# Recognising a bacterial ferredoxin with a helical minibinder

A surface that mixes aromatic rings with charged groups poses a double problem. A binder must cover the rings closely, yet provide partners for the polar groups that it takes out of water. The site on this bacterial ferredoxin is such a surface, built mostly from strands and loops, and a 77-residue minibinder meets it mainly with its second and third helices.

Target sequence: MKRFEKHIFICENKRPPDDPKGCCSDKGSPEIKAKFKQRIKELGLKSEVRANTSGCLDACEFGVTVVVYPEQIWYGGVTLNDVEEILQSHIINNKPVERLFIKHPNFNKDAIKI

Starting binder: GMTLDDFVNMVRKEKDLYEAIDKAMATGPRLQGKFGPEFEPIMRKFHKNMPDSKKELEKLVEREFGSPETQKALASL

Folding the sequences together gives this model.
Amino acid sequence: MKRFEKHIFICENKRPPDDPKGCCSDKGSPEIKAKFKQRIKELGLKSEVRANTSGCLDACEFGVTVVVYPEQIWYGGVTLNDVEEILQSHIINNKPVERLFIKHPNFNKDAIKI
Amino acid sequence: GMTLDDFVNMVRKEKDLYEAIDKAMATGPRLQGKFGPEFEPIMRKFHKNMPDSKKELEKLVEREFGSPETQKALASL
């Protein structure tokens, strides 16, 4: 069975009923997931890269959250316009997009070390 | 949240191996996001031991998510 090289997980919009804050779905995560899947197909990467929702990542305060494995890079504030940069820079050229890194001690620990 | 048994049954019911793998792997980042970086290593084990069948995936899930600490965290998702 063919092993994928990278997995992209996009935050799914599931909010507890007692939290009035928006979630990634309200910030555009379904459209961002659709764009990742479309561009992966168009770039011929479907055998190497998967993009899917992951459920709530409890990081919605950082905007639309996207996590890329195996590097475990946590991107925040992701918009539709950022999708191509993540694909070209991180996915194809193995250069993570540092401007989008979530700046929090719980995330991106290994990326800081390179 | 869900129990380990609920999680295994969810994986077991998925007919497509790749979709089942995606569902299992997605649980790692959910744990890390909620409970912190101590759950980071789970995904490395999936990448190291990528299963070739649903039965191997179920065994991997039971092994990597089966500890009492991880089951408690999983139930809290």

Every structure described here, and every gain or loss of affinity, comes from computation rather than measurement. Each round edits the working design, the best binder so far, and is judged against it.

## 1. Glu19→Trp and Glu40→His

In helix 2 of the binder, Glu19 forms a salt bridge with target Arg50 and a hydrogen bond with target Asn52. In helix 3, Glu40 packs against target Gln72 and makes a backbone hydrogen bond with it, but lies near the like charge of target Asp110.

Predicted affinity decreases sharply, and the starting binder remains the working design. The variant has no reliable pose. Tryptophan cannot replace the salt bridge, which may outweigh any relief of repulsion at position 40, though the two effects cannot be separated.

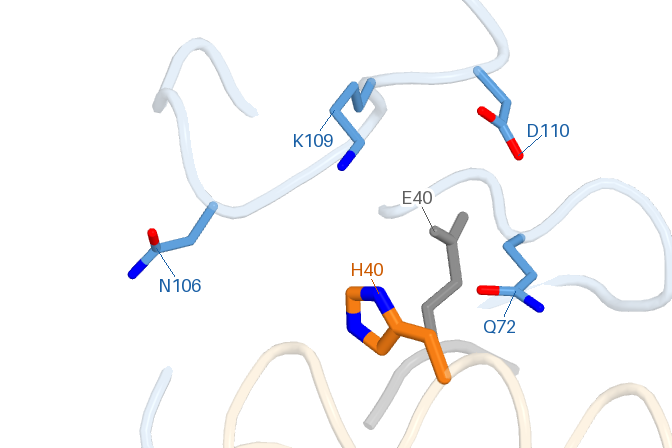
Glu40→His, laid onto the earlier pose near target Gln72 and Asp110, with the old side chain gray, the new one orange and target residues blue. The close-ups each come from a single predicted structure, whose polar contacts are dashed; the text goes by what most predictions agree on, which may be fewer bonds.

## 2. Glu19→Lys and Lys34→Arg

The first edit reverses the charge that pairs with target Arg50. The second replaces a helix 2 lysine that rests against target Asp58.

The pair is predicted to weaken binding and is dropped. The modelled placement is uncertain, but lysine facing arginine would turn attraction into repulsion, a likelier cause than the conservative change at 34.

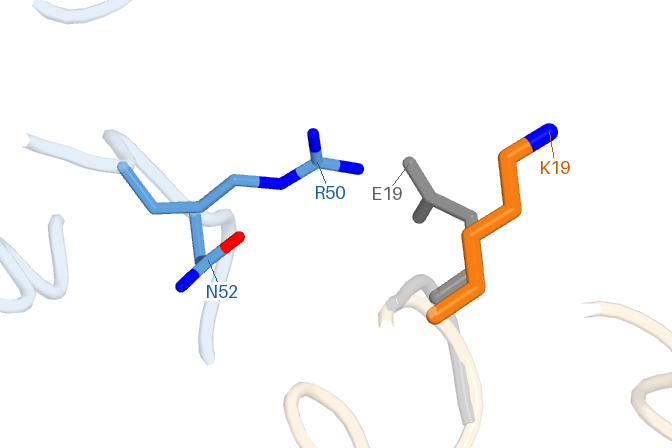
Glu19→Lys beside target Arg50 and Asn52.

## 3. Glu19→Leu and Arg44→Tyr

Both original residues form salt bridges: Glu19 with target Arg50, and Arg44, in helix 3, with target Asp110.

This variant is expected to be a much weaker binder, and no dependable pose emerges. Neither replacement can form an ion pair. Losing the acid at 19 is common to all three variants so far, which suggests that it matters, although it is never changed alone.

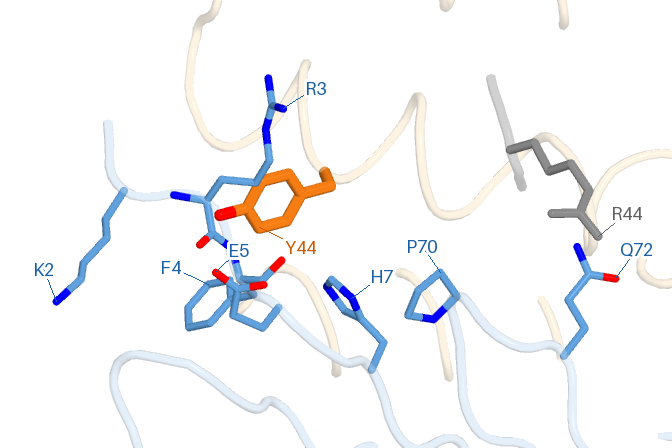
Arg44→Tyr, laid onto the earlier pose near target Glu5, His7, Pro70 and Gln72.

## 4. Asp52→Val

The binder's Asp52 sits in a loop and has no lasting contact with the target.

The edit is predicted to impair binding severely, leaving the pose unresolved, and is discarded. Contacts do not explain this. Aspartate often steadies a turn by hydrogen bonding to nearby backbone, a service that valine cannot provide.

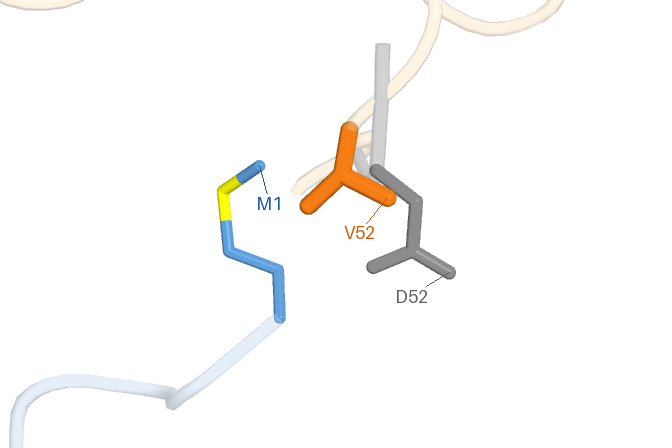
Asp52→Val, laid onto the earlier pose near target Met1.

## 5. Tyr18→Asn and Ser53→Asn

Tyr18, in helix 2, packs against target Phe4. Ser53 is a loop residue without a steady partner on the target.

Predicted affinity increases, and both edits enter the working design. Asn18 still touches Phe4, while Asn53 stays uninvolved. Elsewhere, binder Met25 reaches target Tyr69, and binder Gln32 gains hydrogen bonds to target Tyr69 and Gln72. Binder Arg30 leaves target Ser54, and the bridge from binder Arg44 to target Asp110 is lost. The smaller residue at 18 may let the helix settle differently, but neither edit can be credited alone.

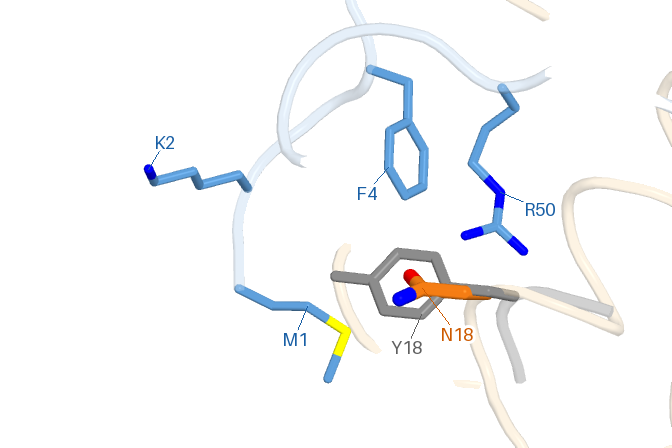
Tyr18→Asn beside target Phe4 and Arg50.

## 6. Met25→Phe and Phe39→Leu

Met25, in helix 2, lies against the rings of target His7, Phe9 and Tyr69. Phe39, in helix 3, only grazes target Gln72.

The variant is predicted to bind far worse and is set aside, with no trustworthy pose. A rigid ring may fit poorly where flexible methionine adapts to its neighbours. Shrinking Phe39 could also disturb the binder's own packing.

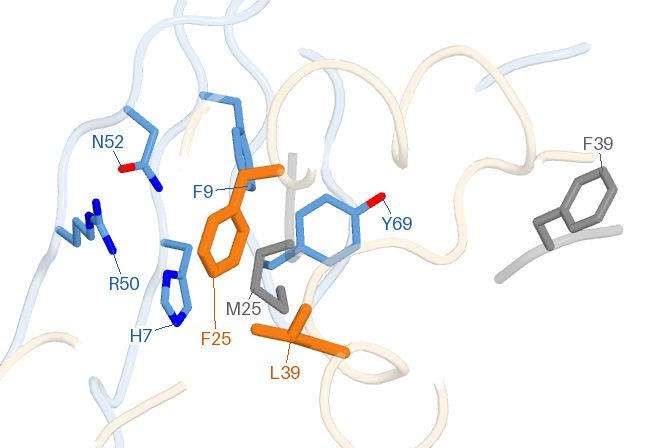
Met25→Phe and Phe39→Leu, with target His7, Phe9 and Tyr69.

## 7. Met50→Glu

The binder's Met50, a loop residue, makes only marginal contact with target Arg3.

A large decrease in predicted affinity follows, so methionine stays. The pose is too uncertain to show any pairing with the arginine. Methionine may supply nonpolar packing within the binder that a carboxylate would disrupt.

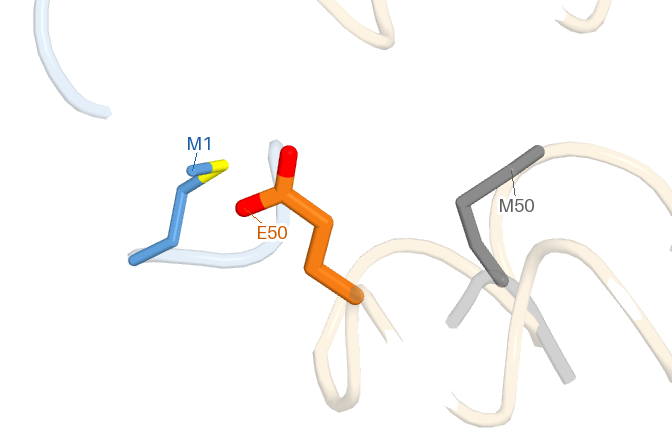
Met50→Glu, laid onto the earlier pose near target Met1.

## 8. Asp22→Leu and Gly33→Tyr

Both positions lie in helix 2. Asp22 forms a salt bridge with target Arg50 and hydrogen bonds to target Asn52. Gly33 brushes target Leu57, Asp58, Trp74 and Phe107.

Together the edits are predicted to weaken binding greatly, and neither is kept. Leu22 packs on target Phe9 and Asn52 but gives up both polar interactions. Tyr33 touches target Asp58, Ala59, Phe62 and Phe107, and hydrogen bonds to target Glu61 and, through backbone, Asn106. Meanwhile, binder Gln32 loses its hold on target Tyr69 and Trp74. The new contacts apparently do not repay the lost ion pair and displaced neighbours.

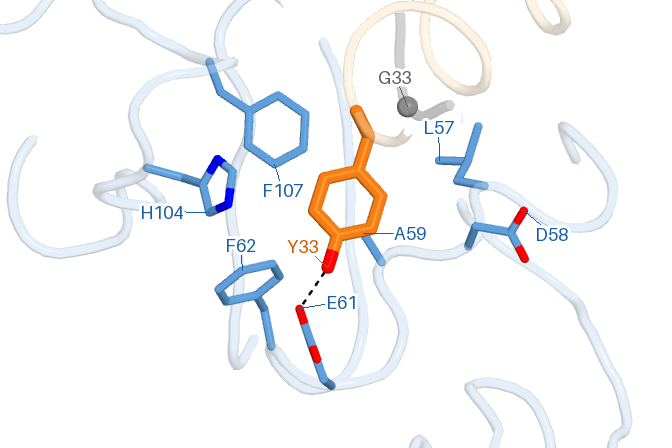
Gly33→Tyr among target Asp58, Ala59, Glu61, Phe62 and Phe107.

## 9. Gly33→Ser

Here Gly33 changes alone, gaining a small polar side chain where it skims target Leu57, Asp58, Trp74 and Phe107.

Predicted affinity decreases steeply, and glycine is retained. Ser33 hydrogen bonds to the backbone of target Leu57, makes a backbone hydrogen bond with target Asn106, and packs on target Trp74 and Phe107. Binder Pro37, however, loses contact with Asn106. The contacts alone hardly explain so large a penalty; perhaps even a small side chain hinders the helix's close approach.

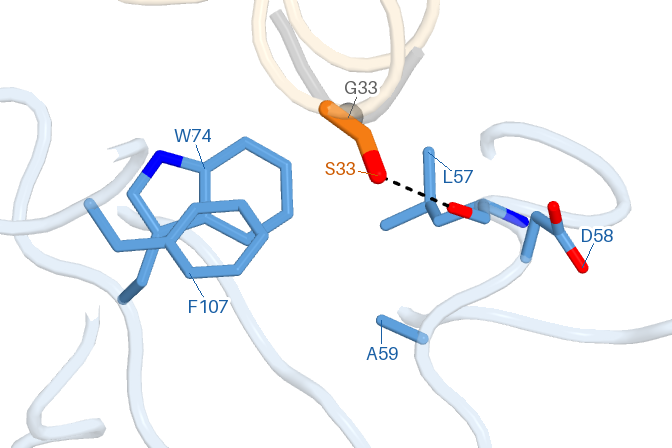
Gly33→Ser near target Leu57, Trp74 and Phe107.

## 10. Phe46→Leu

Phe46 belongs to helix 3 and has no persistent contact with the target.

The leucine variant is expected to be a far weaker binder and is not pursued. It has no well-defined pose. The effect is presumably indirect, with the phenyl ring helping to hold the binder's helices in register.

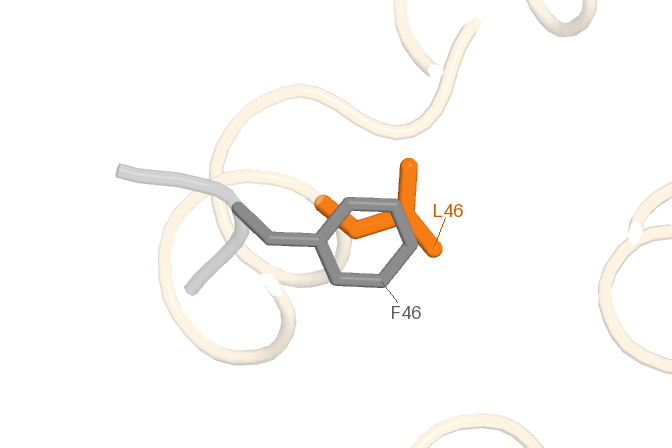
Phe46→Leu, laid onto the earlier pose, with no target residue close enough to draw.

## 11. Met25→Tyr and Asp52→Val

Met25 packs on target His7, Phe9 and Tyr69, while the binder's Asp52 now just reaches target Met1.

The combination is predicted to impair binding heavily, and the working design stands. Tyr25 keeps His7 and Phe9 but misses Tyr69, and Val52 has no steady partner. Hydrogen bonds disappear between binder Gln32 and target Tyr69, and between binder His47 and the backbone of target Phe4. Since Asp52→Val is unfavorable alone in round 4, the tyrosine's share is unclear.

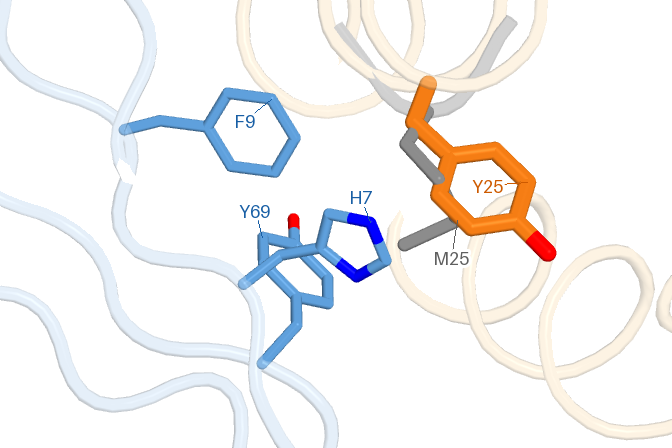
Met25→Tyr against target His7, Phe9 and Tyr69.

## 12. Asn18→His and Glu40→Met

Asn18 touches target Phe4. Glu40 packs and makes a backbone hydrogen bond at target Gln72, close to the negative charge of target Asp110.

Predicted affinity falls a long way, and both edits are rejected. No pose can be assigned with confidence. As in round 1, removing the apparent repulsion at 40 brings no net benefit, although a second edit again clouds the cause.

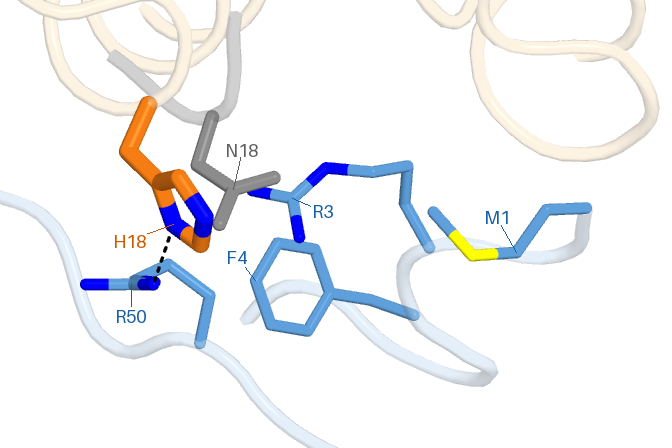
Asn18→His near target Met1, Arg3, Phe4 and Arg50.

## 13. Gly33→Asp and Asp52→Asn

Gly33 lightly touches target Leu57, Asp58, Trp74 and Phe107, and the binder's Asp52 is at the edge of contact with target Met1.

The variant is predicted to bind much worse, lacks a settled pose, and goes no further. Aspartate at 33 would add bulk, like serine and tyrosine, and also bring a like charge near target Asp58. Neutralising position 52 may contribute.

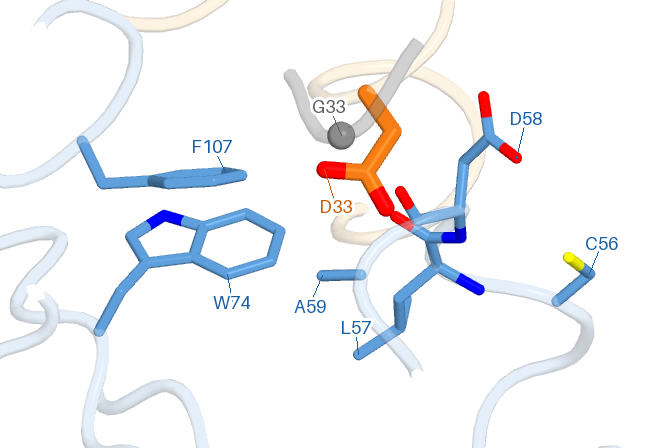
Gly33→Asp, laid onto the earlier pose near target Leu57, Asp58, Trp74 and Phe107.

## 14. Gly28→Ala and Pro29→Ser

In the middle of helix 2, Gly28 grazes target Tyr69, and Pro29 packs on target Phe9 and Tyr69.

These edits are predicted to weaken binding and are not adopted. Ala28 has no steady contact, and Ser29 only skims target Ser54, Gly55 and Leu57. Binder His47 trades its hydrogen bond to target Phe4 for contacts with target Lys6, His7 and Tyr69, but binder Met25 loses Tyr69 and binder Gln32 loses target Gln72. Serine may be too polar for this aromatic patch, or the methyl at 28 may shift the helix.

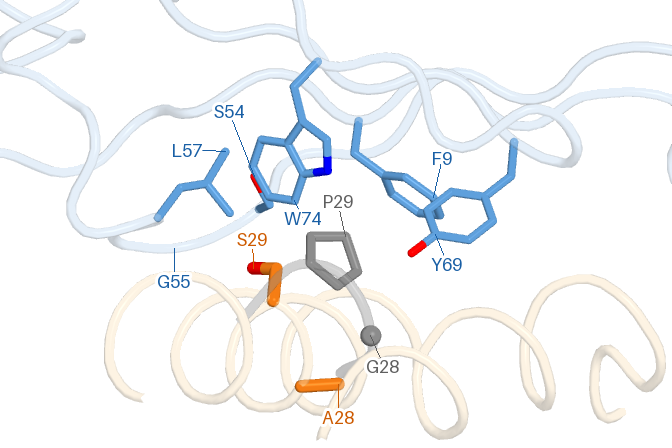
Gly28→Ala and Pro29→Ser, with target Phe9, Ser54, Leu57 and Tyr69.

## 15. Pro29→Ala and Lys45→Arg

Pro29 rests on target Phe9 and Tyr69. Lys45, in helix 3, has no stable contact with the target.

Predicted affinity increases greatly, and both edits join the working design. Ala29 keeps the contact with Tyr69, while Arg45 remains outside the interface. Binder Arg30 and Lys34 regain target Ser54 and Asp58, respectively, though binder His47 loses its hydrogen bond to target Phe4. Alanine restores the backbone NH that proline lacks and, unlike serine, is nonpolar and strongly favors a helix. That is a plausible explanation, but Arg45 may share the credit.

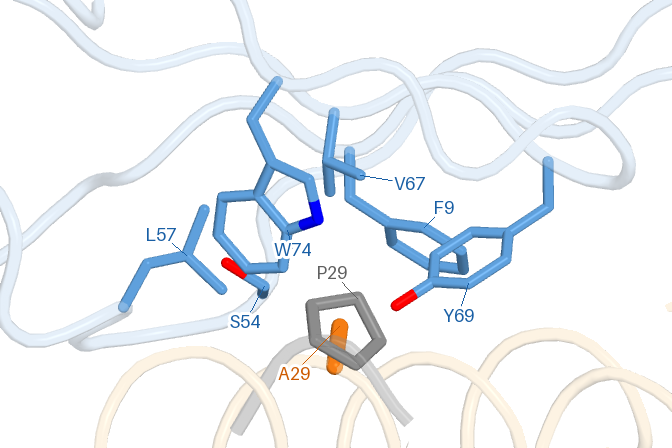
Pro29→Ala near target Phe9, Tyr69 and Trp74.

## 16. Gln32→His

Gln32, in helix 2, hydrogen bonds to target Tyr69 and Gln72 and packs against target Trp74.

The edit is predicted to strengthen binding and is kept. His32 exchanges those hydrogen bonds for ones with target Trp74 and the backbone of target Asn106, and packs on both Trp74 and target Phe107. The salt bridge from binder Arg44 to target Asp110 returns. Imidazole probably suits this spot because it offers a flat face and hydrogen bonding in one compact group.

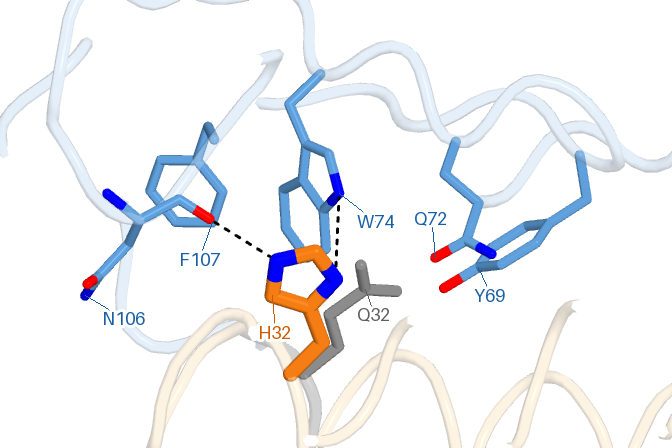
Gln32→His among target Tyr69, Gln72, Trp74, Asn106 and Phe107.

## What this target asks of a binder

The best design carries Tyr18→Asn, Pro29→Ala, Gln32→His, Lys45→Arg and Ser53→Asn. It is predicted to bind far better than the starting binder, with a confidently modelled interface.

Final binder: GMTLDDFVNMVRKEKDLNEAIDKAMATGARLHGKFGPEFEPIMRRFHKNMPDNKKELEKLVEREFGSPETQKALASL

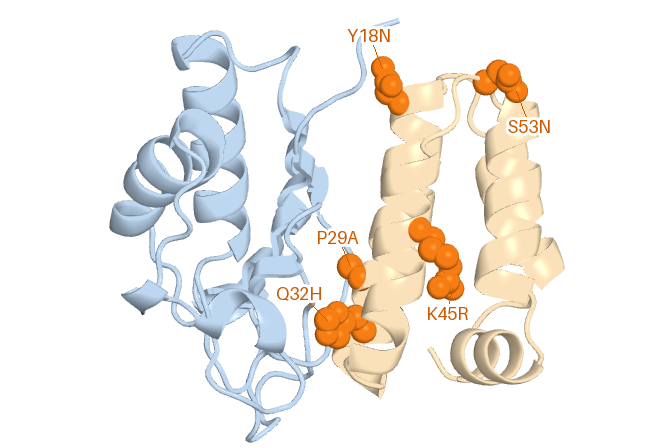
The final complex, with the target pale blue, the binder pale orange and the changed side chains as orange spheres.

The predictions favor a helix 2 whose chemistry changes along its length. At one end, Asn18 suffices against target Phe4, and the acids Glu19 and Asp22 pair with target Arg50. In the middle, flexible Met25 and small, nonpolar Ala26 and Ala29 cover the patch formed by target His7, Phe9 and Tyr69. Further on, His32 combines packing and hydrogen bonding at target Trp74, Asn106 and Phe107, with Gly33 beside it. Helix 3 adds Glu40 at target Gln72, Met43 at Tyr69, Arg44 at Asp110 and His47 at Pro70.

The same predictions argue against any side chain tried at binder position 33 and, less firmly because the edits come in pairs, against removing the acids at 19 and 22 or placing a ring at 25. They also favor keeping the binder's Phe46, Met50 and Asp52, where single substitutions are costly despite little or no contact with the target.